# Mutating a minibinder against a putative tRNA methyltransferase

The target was the putative tRNA (cytidine(34)-2'-O)-methyltransferase from a Planctomycetota bacterium.

Target sequence: MHLVLVHPEIPNNTGCIGRLAVGLGLPLHLVQPIGFSLEDKYLKRAGLDYWSKVDLRLHENWSACLKSLGATTERLHFFTARGGTSLFDVGFSKDAILVFGGESQGLPAEILDAFPSQRVRIPIKNEIRSLNIADAVCLAAYTALVSAEMPLP

Starting binder: SSEEELVERLRERVKARLKELGLEFEDSEELEKRYKWFARVFERAGGPDETMRRGAVLAIVLWVEKKQNQ

Predicted complex (target, then binder):
Amino acid sequence: MHLVLVHPEIPNNTGCIGRLAVGLGLPLHLVQPIGFSLEDKYLKRAGLDYWSKVDLRLHENWSACLKSLGATTERLHFFTARGGTSLFDVGFSKDAILVFGGESQGLPAEILDAFPSQRVRIPIKNEIRSLNIADAVCLAAYTALVSAEMPLP
Amino acid sequence: SSEEELVERLRERVKARLKELGLEFEDSEELEKRYKWFARVFERAGGPDETMRRGAVLAIVLWVEKKQNQ
């Protein structure tokens, strides 16, 4: 199972997600452009002493990420508020690729439109509070690992 | 242990949130397994922050809600 952030913008969120990826034992992919330097002190502070343990995979663009993963359409799951299958109705596999967008614009429409059947919606109303990307990654990764019958850590 | 402390804190938050939502719940082996799962994830991550706690609570609450509706 793989975590992918497309165009992340806030270093603190990516640092937190990196620590989460270490805790989950999952590779973290970043798709450029990104809104910060990998040497950013806020990224390193959010990652604490654990950022060096992240299985970090940096990609020049989305096409390079797809090629590197040997991704099939069925492995890809694009988290978006703009429609899609409910998170709880998706049958995730052990080789699932969980794809999240940047903080201000989410996933690019070009990516979503290329894979319309692979959109996943987190069924949480705005009244519960806005869900930041790190909360979304935590919820989605947990649900996907349980669905795929992945062992506890 | 730090795992036991993380489990207790997570259990308290989940129970409080379920009560707020008016959801019935019973302590169960399945529920405790989920607290332990997240506690171990948090330990491997170097401890939780508020974002990780919120995500874990939400994941468990939604799992409880879905199970009760089956």

All structures and binding effects here were computed, and only experiments could confirm them.

## 1. Phe38Leu + Val41Ile

In binder helix 2, Phe38 touched target Tyr142, and Val41 touched target Gly23 and Leu24. The mutant was a far poorer predicted binder, so the start remained the working design. Both replacements kept those contacts, and Ile41 also reached target Tyr142 and Leu152. However, binder Arg34 lost its hydrogen bond to Tyr142, and other packing shifted, possibly outweighing the gains.

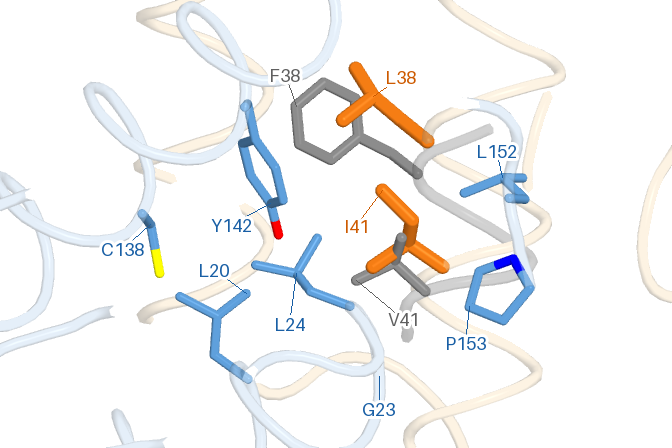
Val41Ile + Phe38Leu, with old side chains gray, new ones orange, and target residues including Leu24 and Tyr142 blue. Throughout, dashed lines are the polar contacts of just the one model drawn; the text goes by what most predictions agree on, which may be fewer bonds.

## 2. Asp49Ser + Ala59Ser

Asp49, in a binder loop, formed a salt bridge with target Arg19, while Ala59 in helix 3 met target Leu139 and Tyr142. The pair was predicted to impair binding. Both serines only grazed the target, suggesting a cost from losing the charge pair, putting a hydroxyl beside hydrophobic residues, or both.

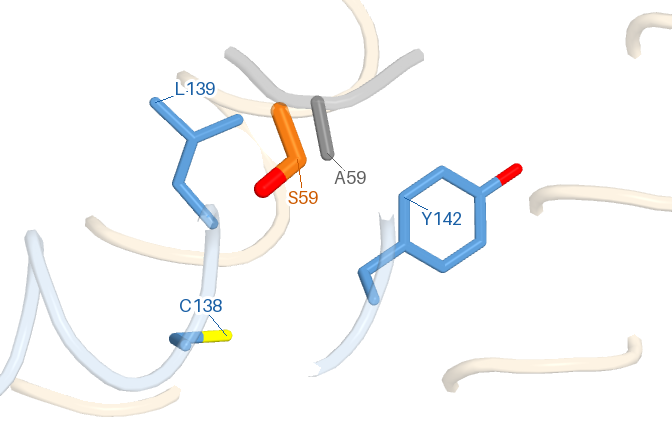
Ala59Ser beside target Cys138, Leu139 and Tyr142.

## 3. Arg34Lys + Gly47Leu

Arg34 in helix 2 hydrogen-bonded to target Tyr142, as the backbone of loop residue Gly47 did to target Arg19. The calculation strongly disfavored this mutant. No reliable binding geometry emerged. The loop may have needed glycine's conformational freedom, but neither mutation was tested alone.

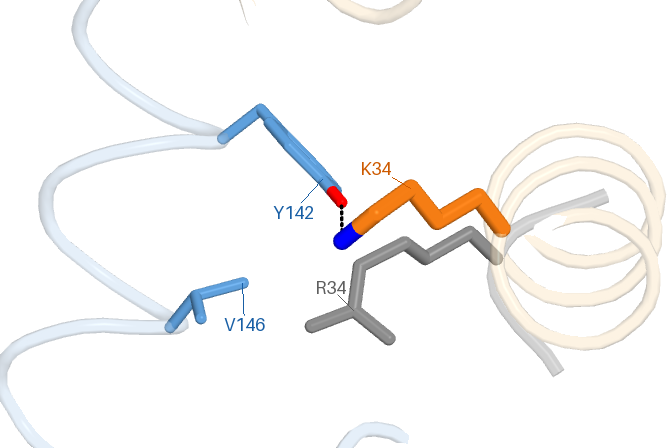
Arg34Lys near target Tyr142 and Val146.

## 4. Trp37Phe + Arg54Asn

Trp37 in helix 2 lay against target Leu24, Tyr142, Leu145 and Leu152, while Arg54 in helix 3 formed a salt bridge with target Asp135. Predicted binding hardly changed, and the working design stayed. Phe37 kept all but Leu145, so a smaller aromatic ring seemed adequate. Asn54 lost the bridge.

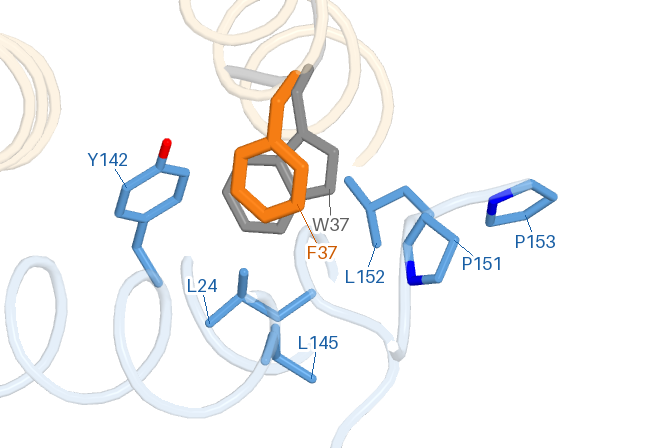
Trp37Phe among target Leu24, Tyr142, Leu145 and Leu152.

## 5. Ala45Gln + Thr51Ile + Gly55Asp

Ala45 in helix 2 contacted target Arg19. In helix 3, Thr51 touched target Cys16, Ala134 and Asp135, and Gly55 skimmed target Asp135 and Cys138. These mutations were expected to hurt badly. The binder could not be placed confidently, perhaps because Asp55 brought a negative charge close to target Asp135.

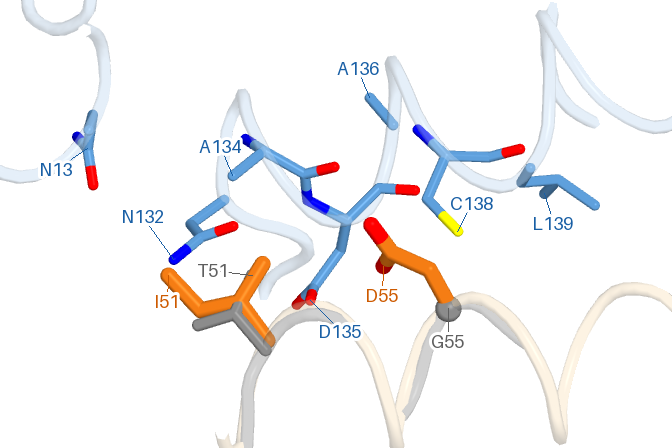
Gly55Asp + Thr51Ile laid onto the earlier pose, near target Ala134, Asp135 and Cys138.

## 6. Thr51Ser + Ala59Phe + Leu62Phe

Along helix 3, Thr51 met target Cys16, Ala134 and Asp135, Ala59 met target Leu139 and Tyr142, and Leu62 met target Phe88 and Leu139. The modelled interface improved greatly, making this the working design.

Ser51 hydrogen-bonded to target Asp135. Phe59 covered target Tyr142, Thr143 and Val146, while Phe62 added target Lys125 and Ile128. Target Tyr142 now hydrogen-bonded to the binder's Met52 backbone instead of its Arg34. The rings plausibly buried more hydrophobic surface, though the credit could not be divided among the mutations.

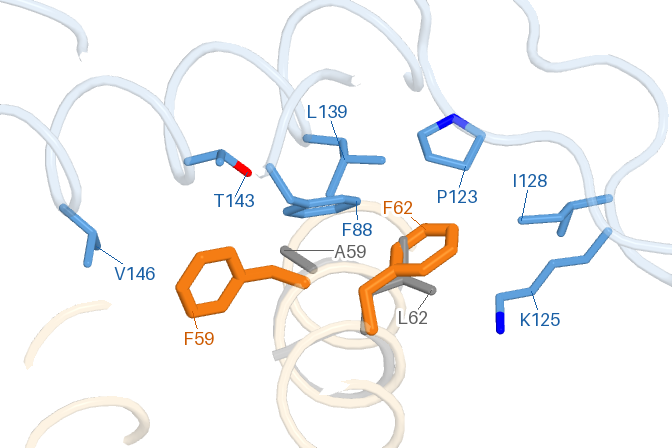
Leu62Phe + Ala59Phe with target Phe88, Ile128, Leu139, Thr143 and Val146.

## 7. Arg40Trp + Phe42Trp + Glu65Thr

In helix 2, Arg40 had no lasting target partner and Phe42 grazed target Tyr142. Glu65 in helix 3 paired with target Lys125. The calculation was indifferent, and the mutant was set aside. Trp40 reached target Pro153 and Trp42 hydrogen-bonded to Tyr142, but losing the salt bridge at binder position 65 may have offset these gains.

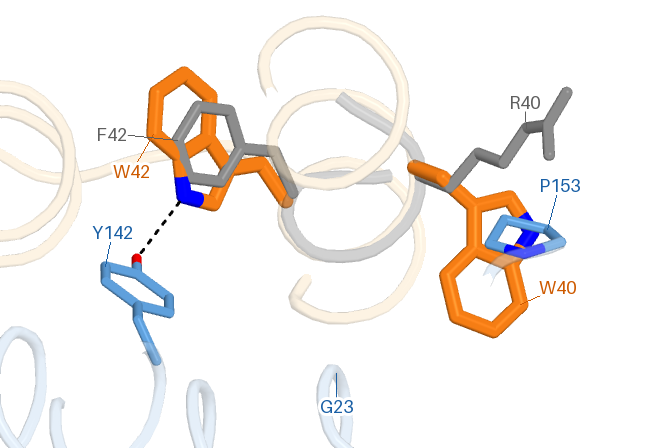
Arg40Trp + Phe42Trp near target Gly23, Tyr142 and Pro153.

## 8. Asp49Asn + Lys66Arg

Asp49 still paired with target Arg19, and Lys66 in helix 3 hydrogen-bonded to the backbone of target Phe88. This mutant was a better predicted binder and became the working design.

Asn49 traded the salt bridge for a hydrogen bond to the backbone of target Cys16, and nestled against Cys16 and Arg19. Arg66 rested on target Phe88. An amide can donate hydrogen bonds where a carboxylate cannot, which may have seated the loop better.

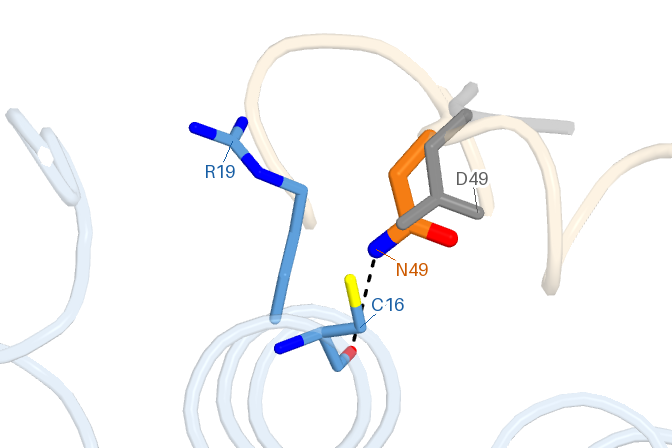
Asp49Asn beside target Cys16 and Arg19.

## 9. Phe38Asp + Phe42Met + Asn49His

Phe38 and, marginally, Phe42 touched target Tyr142, while Asn49 engaged target Cys16 and Arg19. The modelled interface deteriorated sharply, leaving no trustworthy pose. Burying a charge at binder position 38 or losing the loop's amide could have been responsible.

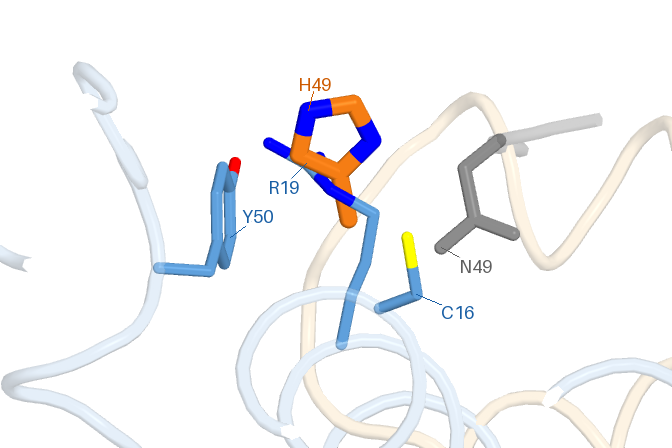
Asn49His laid onto the earlier pose, near target Cys16, Arg19 and Tyr50.

## 10. Leu21Asp + Arg54Met + Leu58Ala

Leu21 in helix 1 touched target Glu127, Arg54 paired with target Asp135, and Leu58 in helix 3 met target Ile128, Leu131 and Leu139. The combination was predicted to impair binding severely. Asp21 disengaged, Met54 lost the salt bridge, and Ala58 retained only Leu139. Since mutant 4 tolerated losing that bridge, the leucine replacements seemed likelier causes.

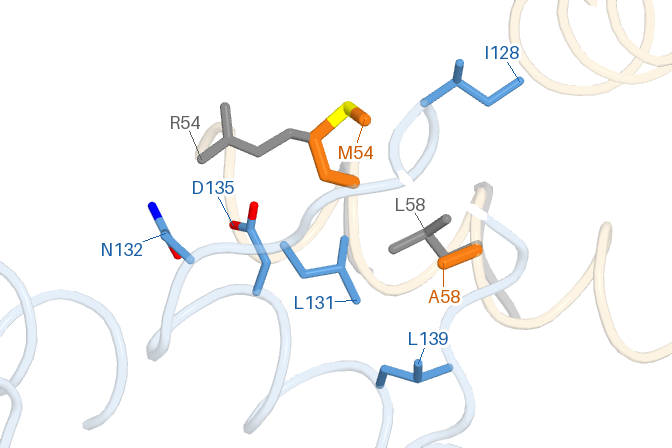
Leu58Ala + Arg54Met with target Ile128, Leu131, Asp135 and Leu139.

## 11. Ala45Lys + Met52Phe + Leu58Ala

Ala45 contacted target Arg19, Met52 in helix 3 sat among target Arg19, Leu20 and Cys138, and Leu58 covered the patch around target Leu131. The result was a much poorer predicted binder with no dependable placement. Possible causes included repulsion between Lys45 and target Arg19, crowding by the rigid Phe52, and a cavity left by Ala58.

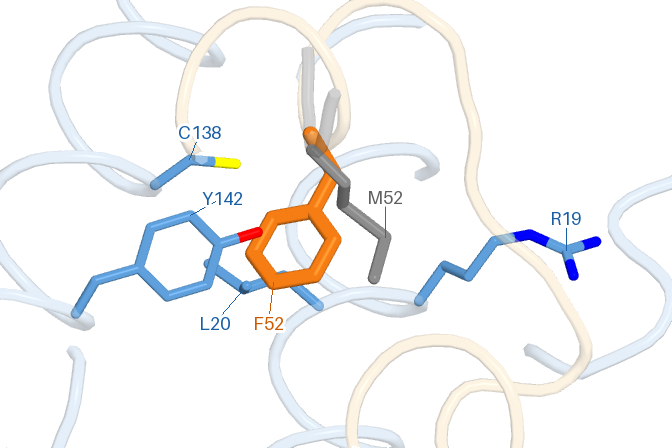
Met52Phe laid onto the earlier pose, among target Arg19, Leu20, Cys138 and Tyr142.

## 12. Leu6Tyr + Phe38Leu + Leu58Met

Leu6 in helix 1 made no consistent target contact, Phe38 touched target Tyr142, and Leu58 met target Ile128, Leu131 and Leu139. The calculation favored these mutations, and all entered the working design.

Tyr6 stayed off the interface and Leu38 kept its partner. Met58 exchanged target Ile128 for Asp135, and binder Ala56 gained contact with target Tyr142. Flexible methionine may have fitted better, but the contacts did not clearly explain the gain.

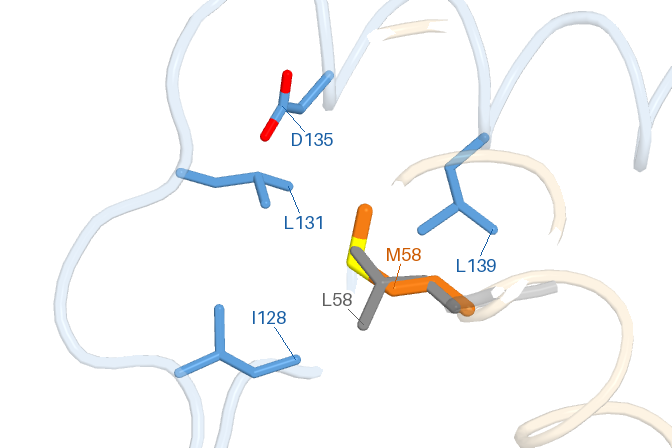
Leu58Met with target Ile128, Leu131, Asp135 and Leu139.

## 13. Arg44Glu + Arg54Phe + Ala56Lys

Arg44 in helix 2 hydrogen-bonded to the target's Gly23 backbone and touched its Pro153. Arg54 paired with target Asp135, and Ala56 met target Tyr142. Together the mutations were expected to hurt greatly. Glu44 switched to target Tyr50, Phe54 lay against target Ile128 and Leu131, and Lys56 only brushed target Cys138. The new contacts apparently could not replace the old anchors.

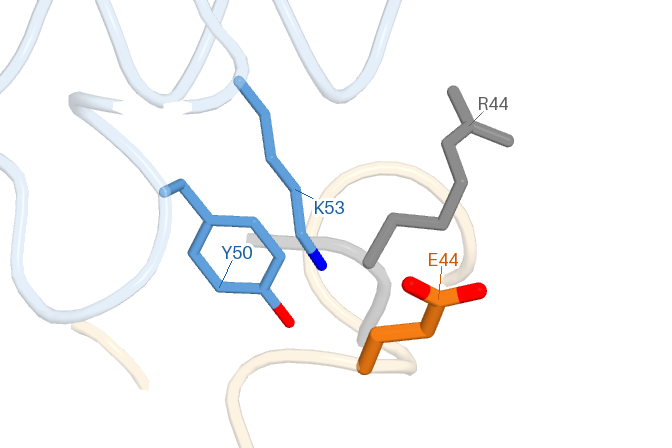
Arg44Glu near target Tyr50 and Lys53, with the old binder laid onto the new pose.

## 14. Gly55Leu + Met58Phe + Arg66Tyr

Gly55 skimmed the target helix around Cys138, and Met58 touched target Leu131, Asp135 and Leu139. Arg66 met target Phe88 and formed a salt bridge with target Asp89. This mutant was heavily disfavored by the calculation. Leu55 pressed on target Ala134 and Cys138, Phe58 kept methionine's partners, and Tyr66 lost the bridge. The binder shifted and lost loop hydrogen bonds, possibly displaced by the added bulk.

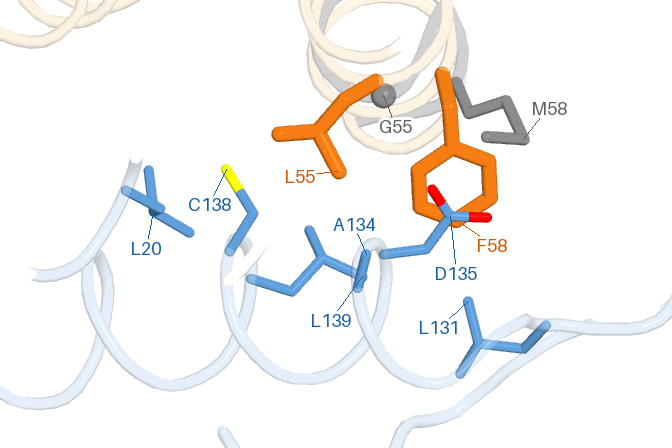
Met58Phe + Gly55Leu near target Leu131, Ala134 and Cys138, with the old binder laid onto the new pose.

## 15. Leu21Val + Asn49Glu + Gly55Ala

Leu21 by now lacked a stable target contact, Asn49 hydrogen-bonded to target Cys16, and Gly55 lightly touched the target helix. Predicted binding held level, so the working design stayed. Val21 grazed target Glu127, and Glu49 swapped the hydrogen bond for a salt bridge with target Arg19. Ala55 fitted against target Cys138, Leu139 and Tyr142, suggesting room for a methyl group.

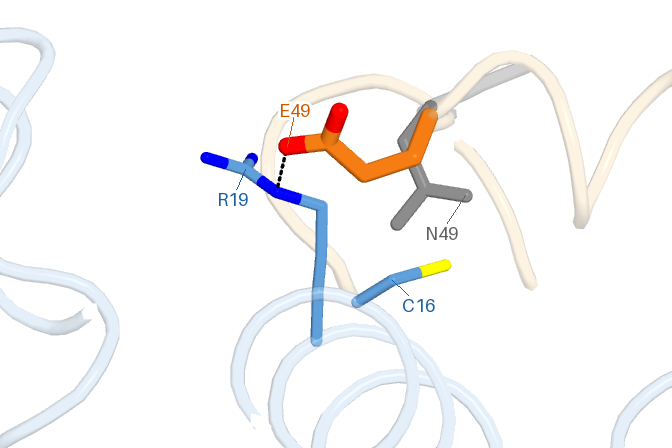
Asn49Glu beside target Cys16 and Arg19.

## 16. Val41Ile + Asn49Thr + Arg53Ile

Val41 touched target Gly23 and Leu24, Asn49 engaged target Cys16 and Arg19, and Arg53 in helix 3 had no regular target partner. The calculation showed no real preference, and the mutant was not kept. Ile41 added target Tyr142, Thr49 kept the packing without the hydrogen bond, and Ile53 remained uninvolved. Gains and losses may have cancelled.

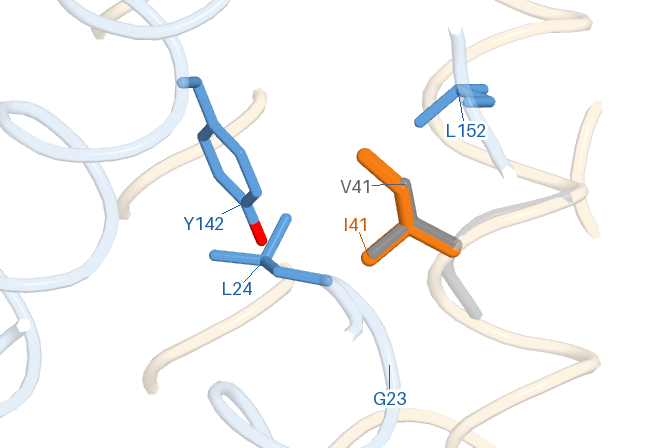
Val41Ile with target Gly23, Leu24, Tyr142 and Leu152.

## The final design and what the predictions favored

Mutant 12 was the best overall, a far better predicted binder than the start, with a confidently modelled interface. It carried Leu6Tyr + Phe38Leu + Asp49Asn + Thr51Ser + Leu58Met + Ala59Phe + Leu62Phe + Lys66Arg.

Final binder: SSEEEYVERLRERVKARLKELGLEFEDSEELEKRYKWLARVFERAGGPNESMRRGAVMFIVFWVERKQNQ

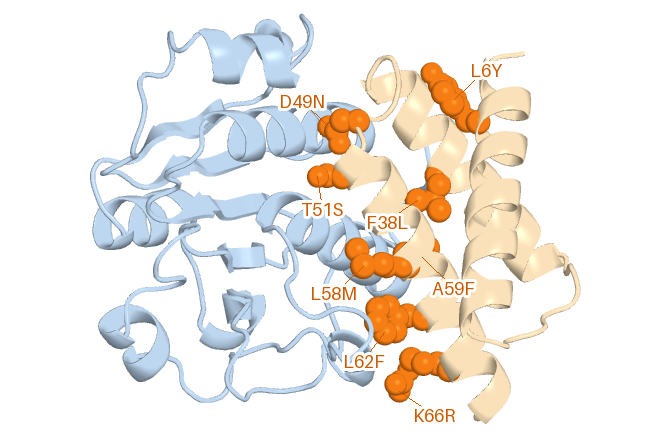
The final complex, with the target pale blue, the binder pale orange and mutated side chains as orange spheres.

The predictions favored a broad hydrophobic face: an aromatic ring at binder position 37 and nonpolar residues at 38 and 41 around target Leu24 and Tyr142, methionines at binder positions 52 and 58, and phenylalanines at 59 and 62 reaching target Val146 and Phe88. The favored polar contacts joined binder Arg44 to target Gly23, the backbone of binder residues 45–47 to target Arg19, binder Asn49 to target Cys16, and binder Ser51 to target Asp135. Glutamate and threonine were also tolerated at 49.

Because mutations came in groups, the warnings remained tentative. The calculation disfavored combinations that enlarged binder positions 45 or 47, went beyond alanine at 55, cut 58 down to alanine, or put an acid at 38 or 44.